The target was a JAB domain-containing protein from Actinomycetota: MLAGSTCRPTSGTRTTSKSQWNARSGGDMNLTISQAIRDELHQHAADEAPNECCGVIVFKDGTAERYVRGTNKLASPYRYELEIDPEVWFLEDDGYDLAVFHSHPETEPRPSKTDRELAGLWSGKPFLIYGLALRELRAWKIARDEVEEIELLD

The starting design was a 63-residue minibinder: MEEYRRRILRAARRFIEENEDVKPYAESVSVDISEDGIIAIVRIELKGKGRTIEATLRRLSAQ

This is the structural model for those sequences.
């Protein structure tokens, strides 16, 4: 069962609000992430294993421009609590979009119930999760207890 | 320091405005910044049941 009414472009108005993920219609979103940034995500996950690592991926127009390592305040292999430089958060004032990133050292790169419940100030942003053991990166949109995968392009 | 606090508050208000599940419940926003300016704690109080959304921001680079 998925949401019924997901596309509402107003006539004559573009829904390409450049600043916000939630201004777009759902269901056809994709994100582009280069191998170089994917390598940075892997390296961060590997550096912090067996603990989860976390951080923020900075996007412009759907393309990742930068990964910023955060600190997992919990130092836990099972969950994370992101601590990040506020300059990253301020980037939204400059037209960038943000996605939250964390690793699963041993499990599949799919949001757990805990991941969904503990998003905090990152609620409403895309979640990118890297399965370190599986070497697989996936992206998710989480809304109202629904999880929908976002297509990642190179 | 006051410009820094203001930018943090602006980002927190944007979060509230962008989140339908938060906006109708957001009662107050507070920011506590350490004396050296390196740690900031942002709290958003939600009405009904004392729920708080909290984030810790840490200045990792002074550039």
């Amino acid at each position: 069962m998925l949401a019924g009414s997901t596309c509402r472009p107003t006539s004559g108005t573009r829904t390409t609000s450049k600043s916000q993920w939630n201004a777009r219609s759902g269901g056809d979103m994709n994100l582009t992430i280069s191998q170089a940034i994917r390598d940075e995500l892997h390296q961060h996950a590997a550096d912090e294993a067996p603990n989860e690592c976390c951080g923020v991926i900075v996007f412009k127009d759907g393309t990742a421009e930068r990964y910023v390592r955060g600190t997992n305040k919990l130092a836990s292999p099972y969950r994370y609590e992101l601590e990040i430089d506020p300059e990253v958060w301020f980037l939204e004032d400059d037209g960038y979009d943000l996605a939250v990133f964390h690793s699963h050292p041993e499990t599949e790169p799919r949001p757990s119930k805990t991941d969904r419940e503990l998003a905090g100030l990152w609620s409403g942003k895309p979640f990118l999760i890297y399965g370190l053991a599986l070497r697989e990166l996936r992206a998710w949109k989480i809304a109202r207890d629904e999880v929908e995968e976002i297509e990642l392009l190179d | 320091m006051e410009e820094y606090r203001r930018r943090i508050l602006r980002a927190a208000r944007r979060f509230i405005e962008e989140n339908e599940d938060v906006k109708p419940y957001a009662e107050s926003v507070s920011v506590d910044i350490s004396e050296d300016g390196i740690i900031a704690i942002v709290r958003i109080e939600l009405k009904g049941k004392g729920r708080t959304i909290e984030a810790t921001l840490r200045r990792l680079s002074a550039q």

The site centred on a hydrophobic patch formed by target P86, W89 and F90, on a helix, and L121, in a loop. Binder helix 1 lay across this patch and formed salt bridges with target E92 and D93, while binder strand 3 made backbone hydrogen bonds with target I84 and D85. All structures and binding effects described here are computed estimates that await experimental confirmation. Each mutant was built on the best design so far, the incumbent, and compared with it.

## Mutant 1: R7G/R58E

Binder R7, in helix 1, touched target F90 and paired with D93; binder R58, in strand 3, lay against target E83 and bonded to the I84 and D85 backbone. The model indicated that R7G/R58E greatly weakened the interface, and it was discarded. No reliable pose emerged, but removing positive charge beside an acidic surface plausibly hurt.

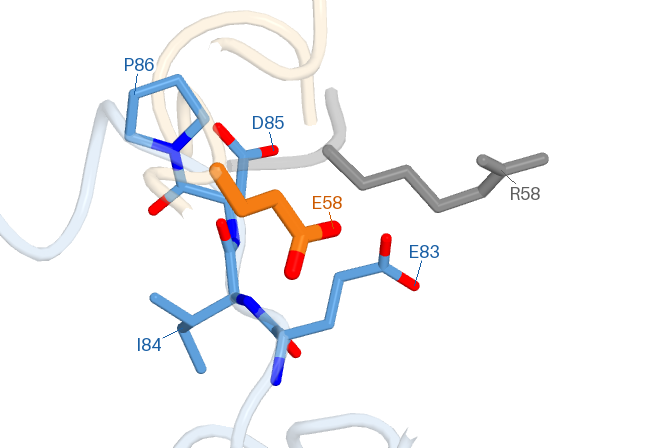
R58E is overlaid on the earlier pose near target E83, I84 and D85, with the old side chain gray, the new orange and target residues blue. In every panel, a dashed line is a polar contact in that particular model; the text follows the consensus of the predictions, so the two can differ.

## Mutant 2: R7A/E20I

R7A/E20I replaced the same arginine and binder loop residue E20, which grazed target R144. Judged against the incumbent, predicted binding was greatly diminished, and neither edit was kept. The binder could not be placed with confidence; alanine may have been too short to cover target F90.

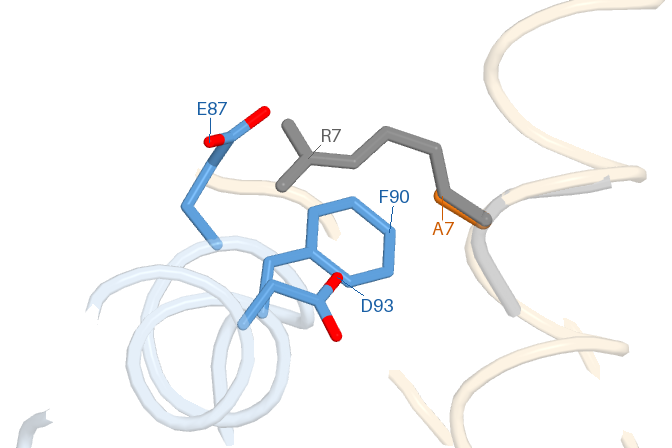
R7A is overlaid on the earlier pose near target E87, F90 and D93.

## Mutant 3: T56E/S61L

Binder T56, in strand 3, hydrogen-bonded to target K73, and binder loop residue S61 brushed target D85. T56E/S61L left predicted binding about unchanged and was not adopted. In a shifted pose, binder E56 met target L2, binder L61 had no stable partner, and a backbone bond to target I84 disappeared. A new contact between binder N19 and target S123 may have helped compensate.

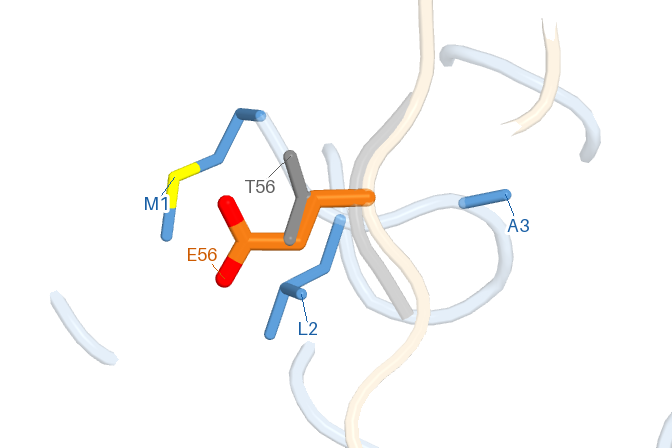
T56E is shown near target L2, with the old binder overlaid on the new pose.

## Mutant 4: E20P/A55L

Binder E20 barely reached target R144, while binder A55, in strand 3, rested on target L121. In the model, E20P/A55L strengthened the interface, and it became the incumbent. Binder L55 reached both target W89 and L121, and the pose shifted, with binder D21 forming a salt bridge to target R144. Fuller packing, a stiffer loop or both could account for the gain.

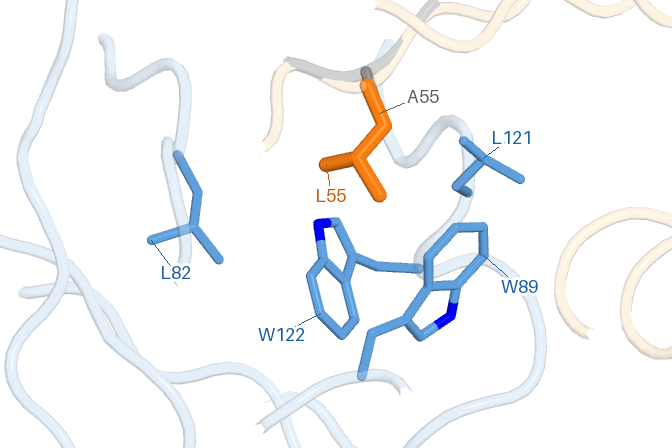
A55L is shown near target W89 and L121, with the old binder overlaid on the new pose.

## Mutant 5: R7N/T56R

Binder R7 still contacted target F90 and D93, and binder T56 contacted target K73, E83 and I84. Relative to the incumbent, R7N/T56R conferred diminished predicted binding and was dropped. Binder N7 kept the target F90 contact but lost the salt bridge. Binder R56 paired with target E83 but approached target K73, where repulsion may have offset the benefit.

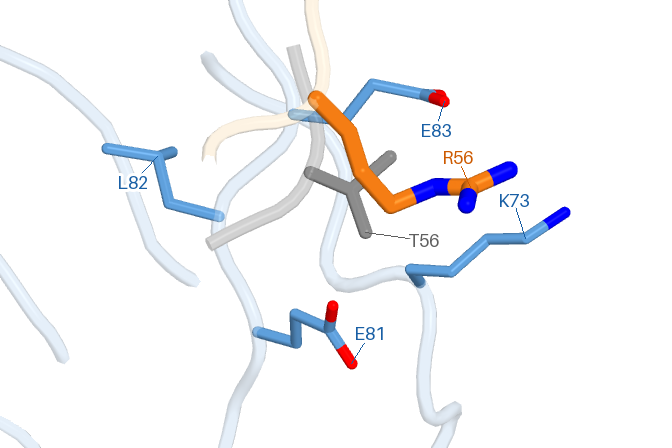
T56R is shown with target K73, E81 and E83.

## Mutant 6: Y4E/E18S

In helix 1, binder Y4 covered target P86 and F90, and binder E18 grazed target K18 and S19. Y4E/E18S weakened predicted binding and was set aside. Binder E4 scarcely reached the patch, S18 had no steady partner, and R7 exchanged target D93 for E87. Losing aromatic cover was a likely cost, though this was not isolated.

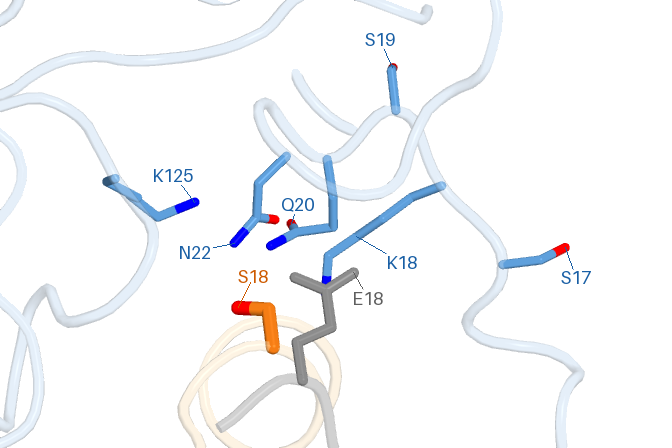
E18S is shown with target K18, S19 and K125.

## Mutant 7: E18Q/N19S

Binder E18 was only loosely engaged, and the adjoining loop residue N19 skimmed target S123 and G124. The model found that E18Q/N19S strengthened the interface, and both edits were carried forward. Binder Q18 hydrogen-bonded to target K125, while binder S19 bonded to the target G120 backbone and touched L121. The pose shifted, bringing binder F15 against target L98 and W122. These gains apparently outweighed the lost salt bridge to target R144.

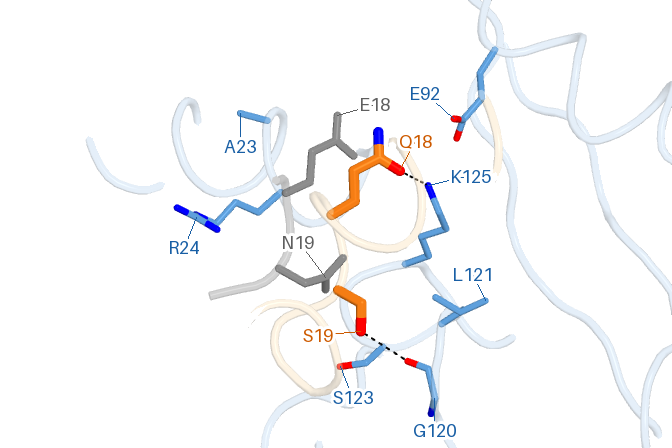
E18Q/N19S is shown with target G120, L121 and K125.

## Mutant 8: F15M/I53L

Binder F15, in helix 1, sat among target W89, L98, L121, W122 and K125; binder I53, in strand 3, lacked a steady contact. Against the incumbent, F15M/I53L conferred essentially no predicted change and was not kept. Binder M15 retained all those partners except target L98, and binder L53 stayed unengaged. Flexible methionine seemed an adequate substitute for the ring.

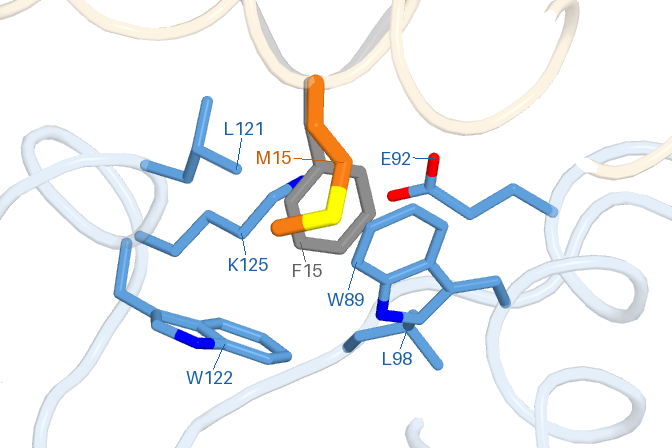
F15M is shown with target W89, L98 and W122.

## Mutant 9: R7W/R58L

Binder R7 and R58 formed salt bridges with target D93 and E83, respectively. R7W/R58L sharply weakened predicted binding and was rejected. With no dependable pose, the cause remained uncertain, although hydrophobic side chains could not have preserved either charge pair.

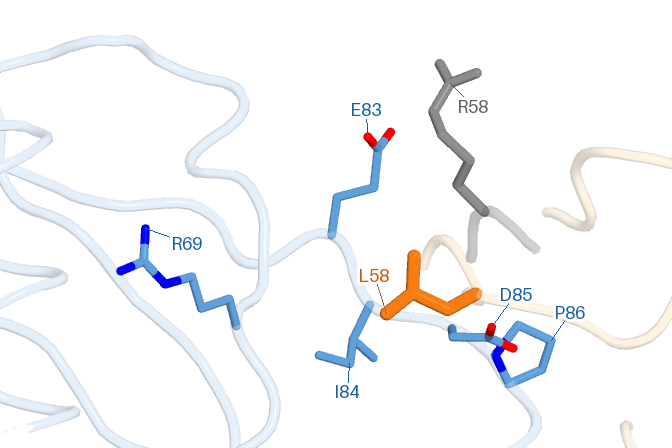
R58L is overlaid on the earlier pose near target E83, I84 and D85.

## Mutant 10: F15L/S19N

Binder F15 occupied the pocket around target W89 and W122, and binder S19 contacted target G120 and L121. According to the model, F15L/S19N weakened the interface, so the incumbent stood. Binder L15 lost target L98 and K125. Binder N19 added hydrogen bonds, but its neighbours I16 and P20 lost packing, suggesting that the extra bonds did not repay a looser fit.

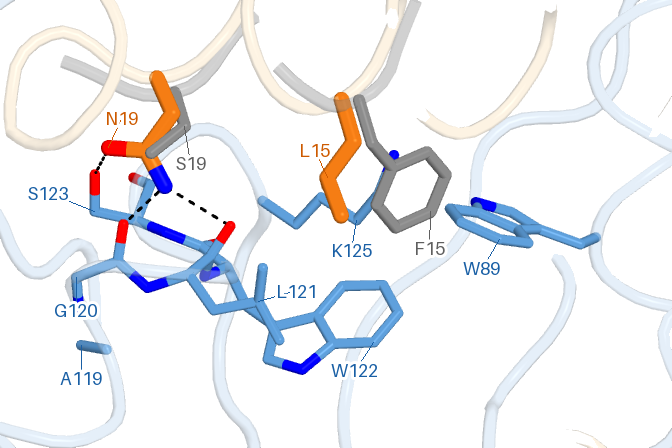
F15L/S19N is shown with target W89, L121 and S123.

## Mutant 11: I8E/L57E

Binder I8, in helix 1, touched target F90, and binder L57, in strand 3, lay on target P86 and W89. Compared with the incumbent, I8E/L57E conferred far poorer predicted binding and was discarded. No trustworthy pose was found, probably because burying carboxylates against a hydrophobic patch strips them of water without supplying polar partners.

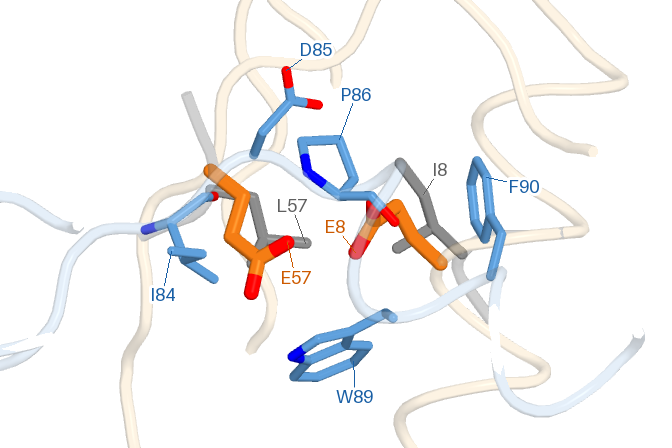
I8E/L57E is overlaid on the earlier pose near target P86, W89 and F90.

## Mutant 12: D21T/T56I

Binder loop residue D21 hydrogen-bonded to target S123 and the R144 backbone; binder T56 bonded to target K73. D21T/T56I greatly weakened predicted binding and was not retained. In a shifted pose, binder T21 bonded to the target G120 backbone instead, and binder I56 made only glancing contacts. Lost polar anchoring at either position could explain the decline.

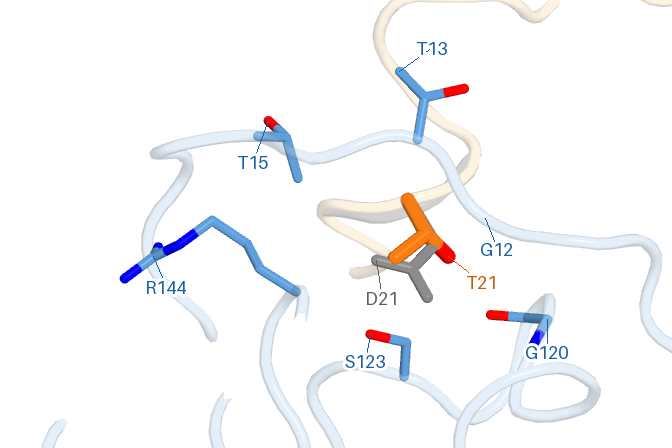
D21T is shown near target G120, S123 and R144, with the old binder overlaid on the new pose.

## Mutant 13: F15M/L55E

Binder F15 and L55 both pressed against target W89 and L121. The model indicated that F15M/L55E strengthened the interface, making it the incumbent. Both new residues kept those partners, glutamate presumably through its methylene groups. Binder I8, A11 and V42 gained contacts with target P86, F90 and W89, respectively, while binder R7 lost its salt bridge. The neutral result for F15M/I53L pointed tentatively to L55E, but the contacts did not explain a preference for glutamate.

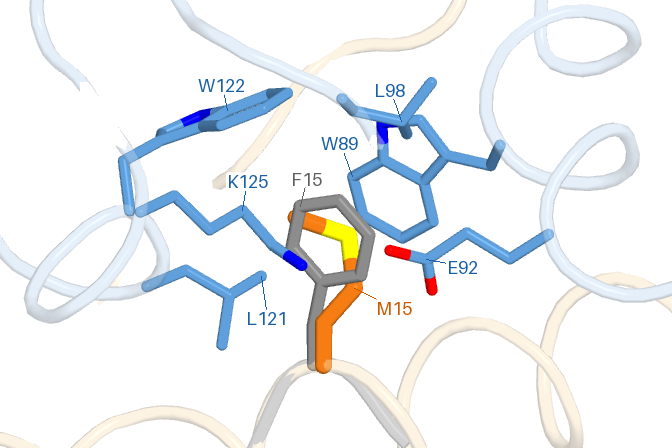
F15M is shown with target W89, L121, W122 and K125.

## Mutant 14: Y4F/I44V

Binder Y4 lay over target P86 and F90, and binder I44, in strand 2, touched target L121. Judged against the incumbent, Y4F/I44V conferred no appreciable predicted change and was passed over. Both replacements kept their partners despite a pose shift, suggesting that the tyrosine hydroxyl and isoleucine's extra carbon were dispensable.

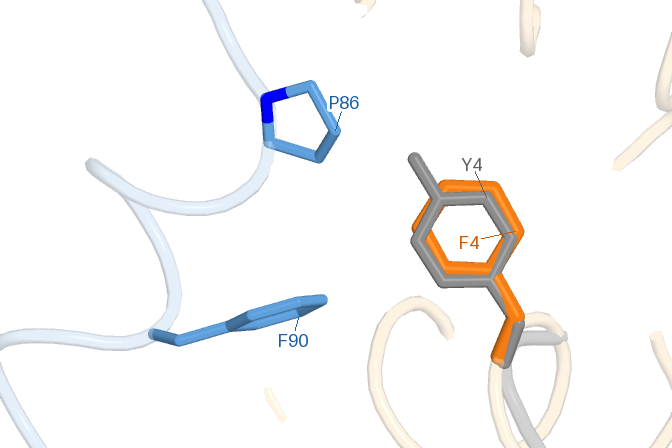
Y4F is shown near target P86 and F90, with the old binder overlaid on the new pose.

## Mutant 15: I16N/L57Y

Binder I16, in helix 1, contacted target L121, and binder L57 nestled among target I84, P86 and W89. I16N/L57Y severely weakened predicted binding and was dropped. Binder N16 hardly reached target L121, and binder Y57 retained only target P86. Added polarity at the first position and excess bulk at the second may both have loosened the packing.

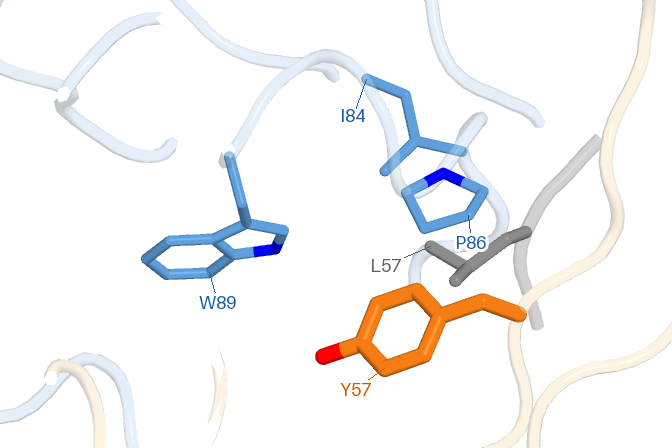
L57Y is shown with target I84, P86 and W89.

## Mutant 16: M15L/L57I

Binder M15 and L57 both touched target W89, from helix 1 and strand 3. In the model, M15L/L57I greatly weakened the interface, and the incumbent remained. The pose moved, and neither new residue reached target W89; their contacts with target K125 and I84 also vanished. Because both edits preserved hydrophobicity, side-chain shape was the likely problem.

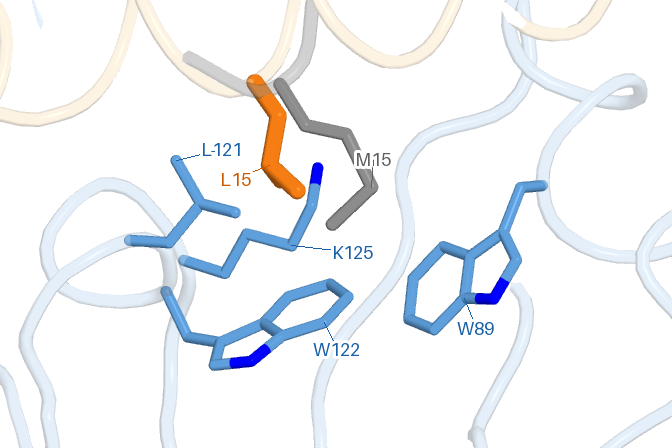
M15L is shown with target W89, L121 and W122.

## Mutant 17: Y4F/I53L

Binder Y4 covered target P86 and F90, while binder I53 just brushed target G120. Relative to the incumbent, Y4F/I53L conferred about the same predicted binding and was not adopted. Binder F4 preserved the ring contacts, and binder L53 settled against target G120, apparently to little benefit.

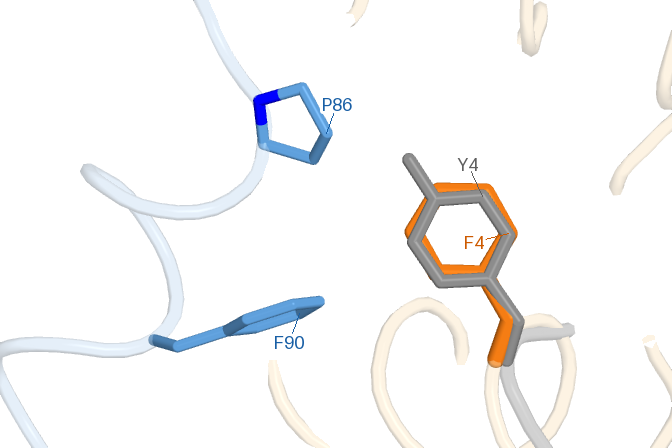
Y4F is shown with target P86 and F90.

## Mutant 18: S19N/P20E

Binder S19 contacted target G120 and L121, and binder P20 lay against target S123, G124, A143 and R144. S19N/P20E weakened predicted binding and was rejected. Binder N19 gained hydrogen bonds and E20 formed a salt bridge with target R144, but the proline's packing was lost and binder I16 left target L121. As with F15L/S19N, close fit seemed to matter more than added polar bonds.

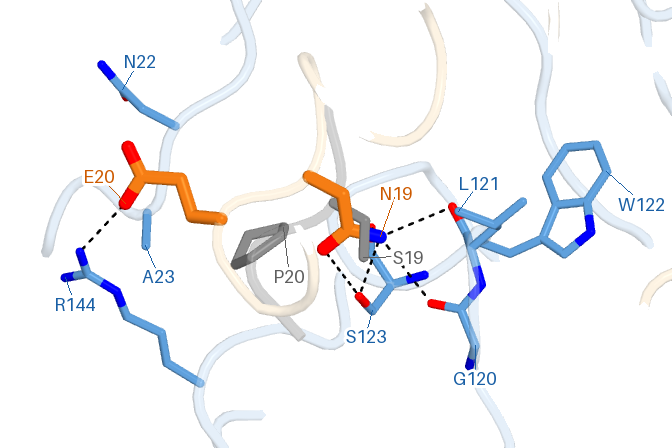
S19N/P20E is shown with target G120, S123 and R144.

## Mutant 19: R7F/L60H

Binder R7 now touched only target F90, and binder loop residue L60 rested on target D85 and bonded to it through the backbone. R7F/L60H left predicted binding essentially unchanged and was not kept. Binder F7 still covered target F90, and binder H60 kept the backbone bond. At this stage, position 7 appeared to contribute packing more than charge.

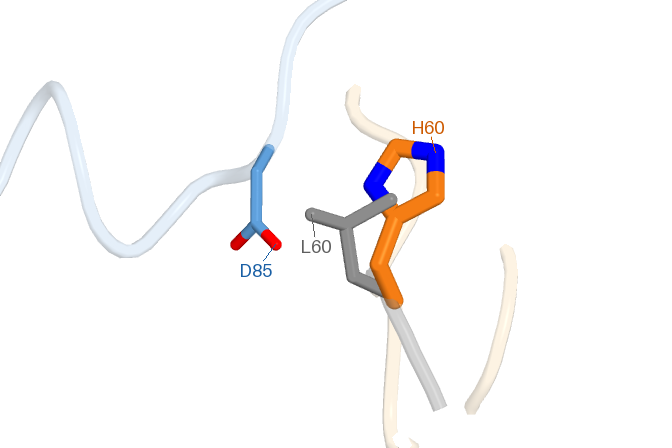
L60H is shown with target D85.

## The final design

The best design was mutant 13, carrying F15M/E18Q/N19S/E20P/A55E relative to the start: MEEYRRRILRAARRMIEQSPDVKPYAESVSVDISEDGIIAIVRIELKGKGRTIEETLRRLSAQ

It was predicted to bind far better than the starting design, and its interface was modelled with confidence.

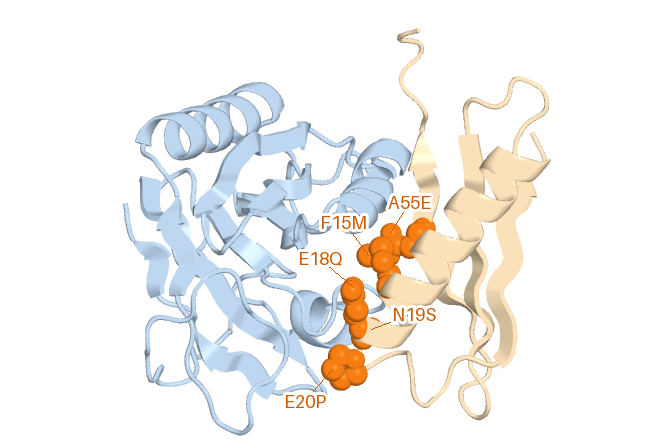
The whole final complex is shown with the target pale blue, the binder pale orange and side chains that differ from the start as orange spheres.

## What the predictions favored

Because edits came in pairs, preferences at single positions remained inferences. The predictions favored closely fitted hydrophobic cover for target P86, W89, F90 and L121. On the binder, this meant an aromatic ring at 4, isoleucine at 8 and 16, methionine or phenylalanine at 15, and leucine at 57. Position 55 suited a side chain long enough to reach target W89, even glutamate, and position 7 suited arginine or, in the final background, phenylalanine against target F90.

Around this core, they favored binder Q18 for target K125, a compact S19 and P20 against the target G120–G124 loop, and binder D21 for target S123. Along strand 3, they favored binder T56 for target K73, and binder R58 for target E83 and the I84 backbone.

Predicted binding fell in mutants that put acidic residues at binder positions 4, 8, 57 or 58, shortened residue 7, placed leucine at 15, or reshaped residue 57. It also fell when the binder loop gained polar bonds at the expense of packing, as in both mutants that restored asparagine at 19.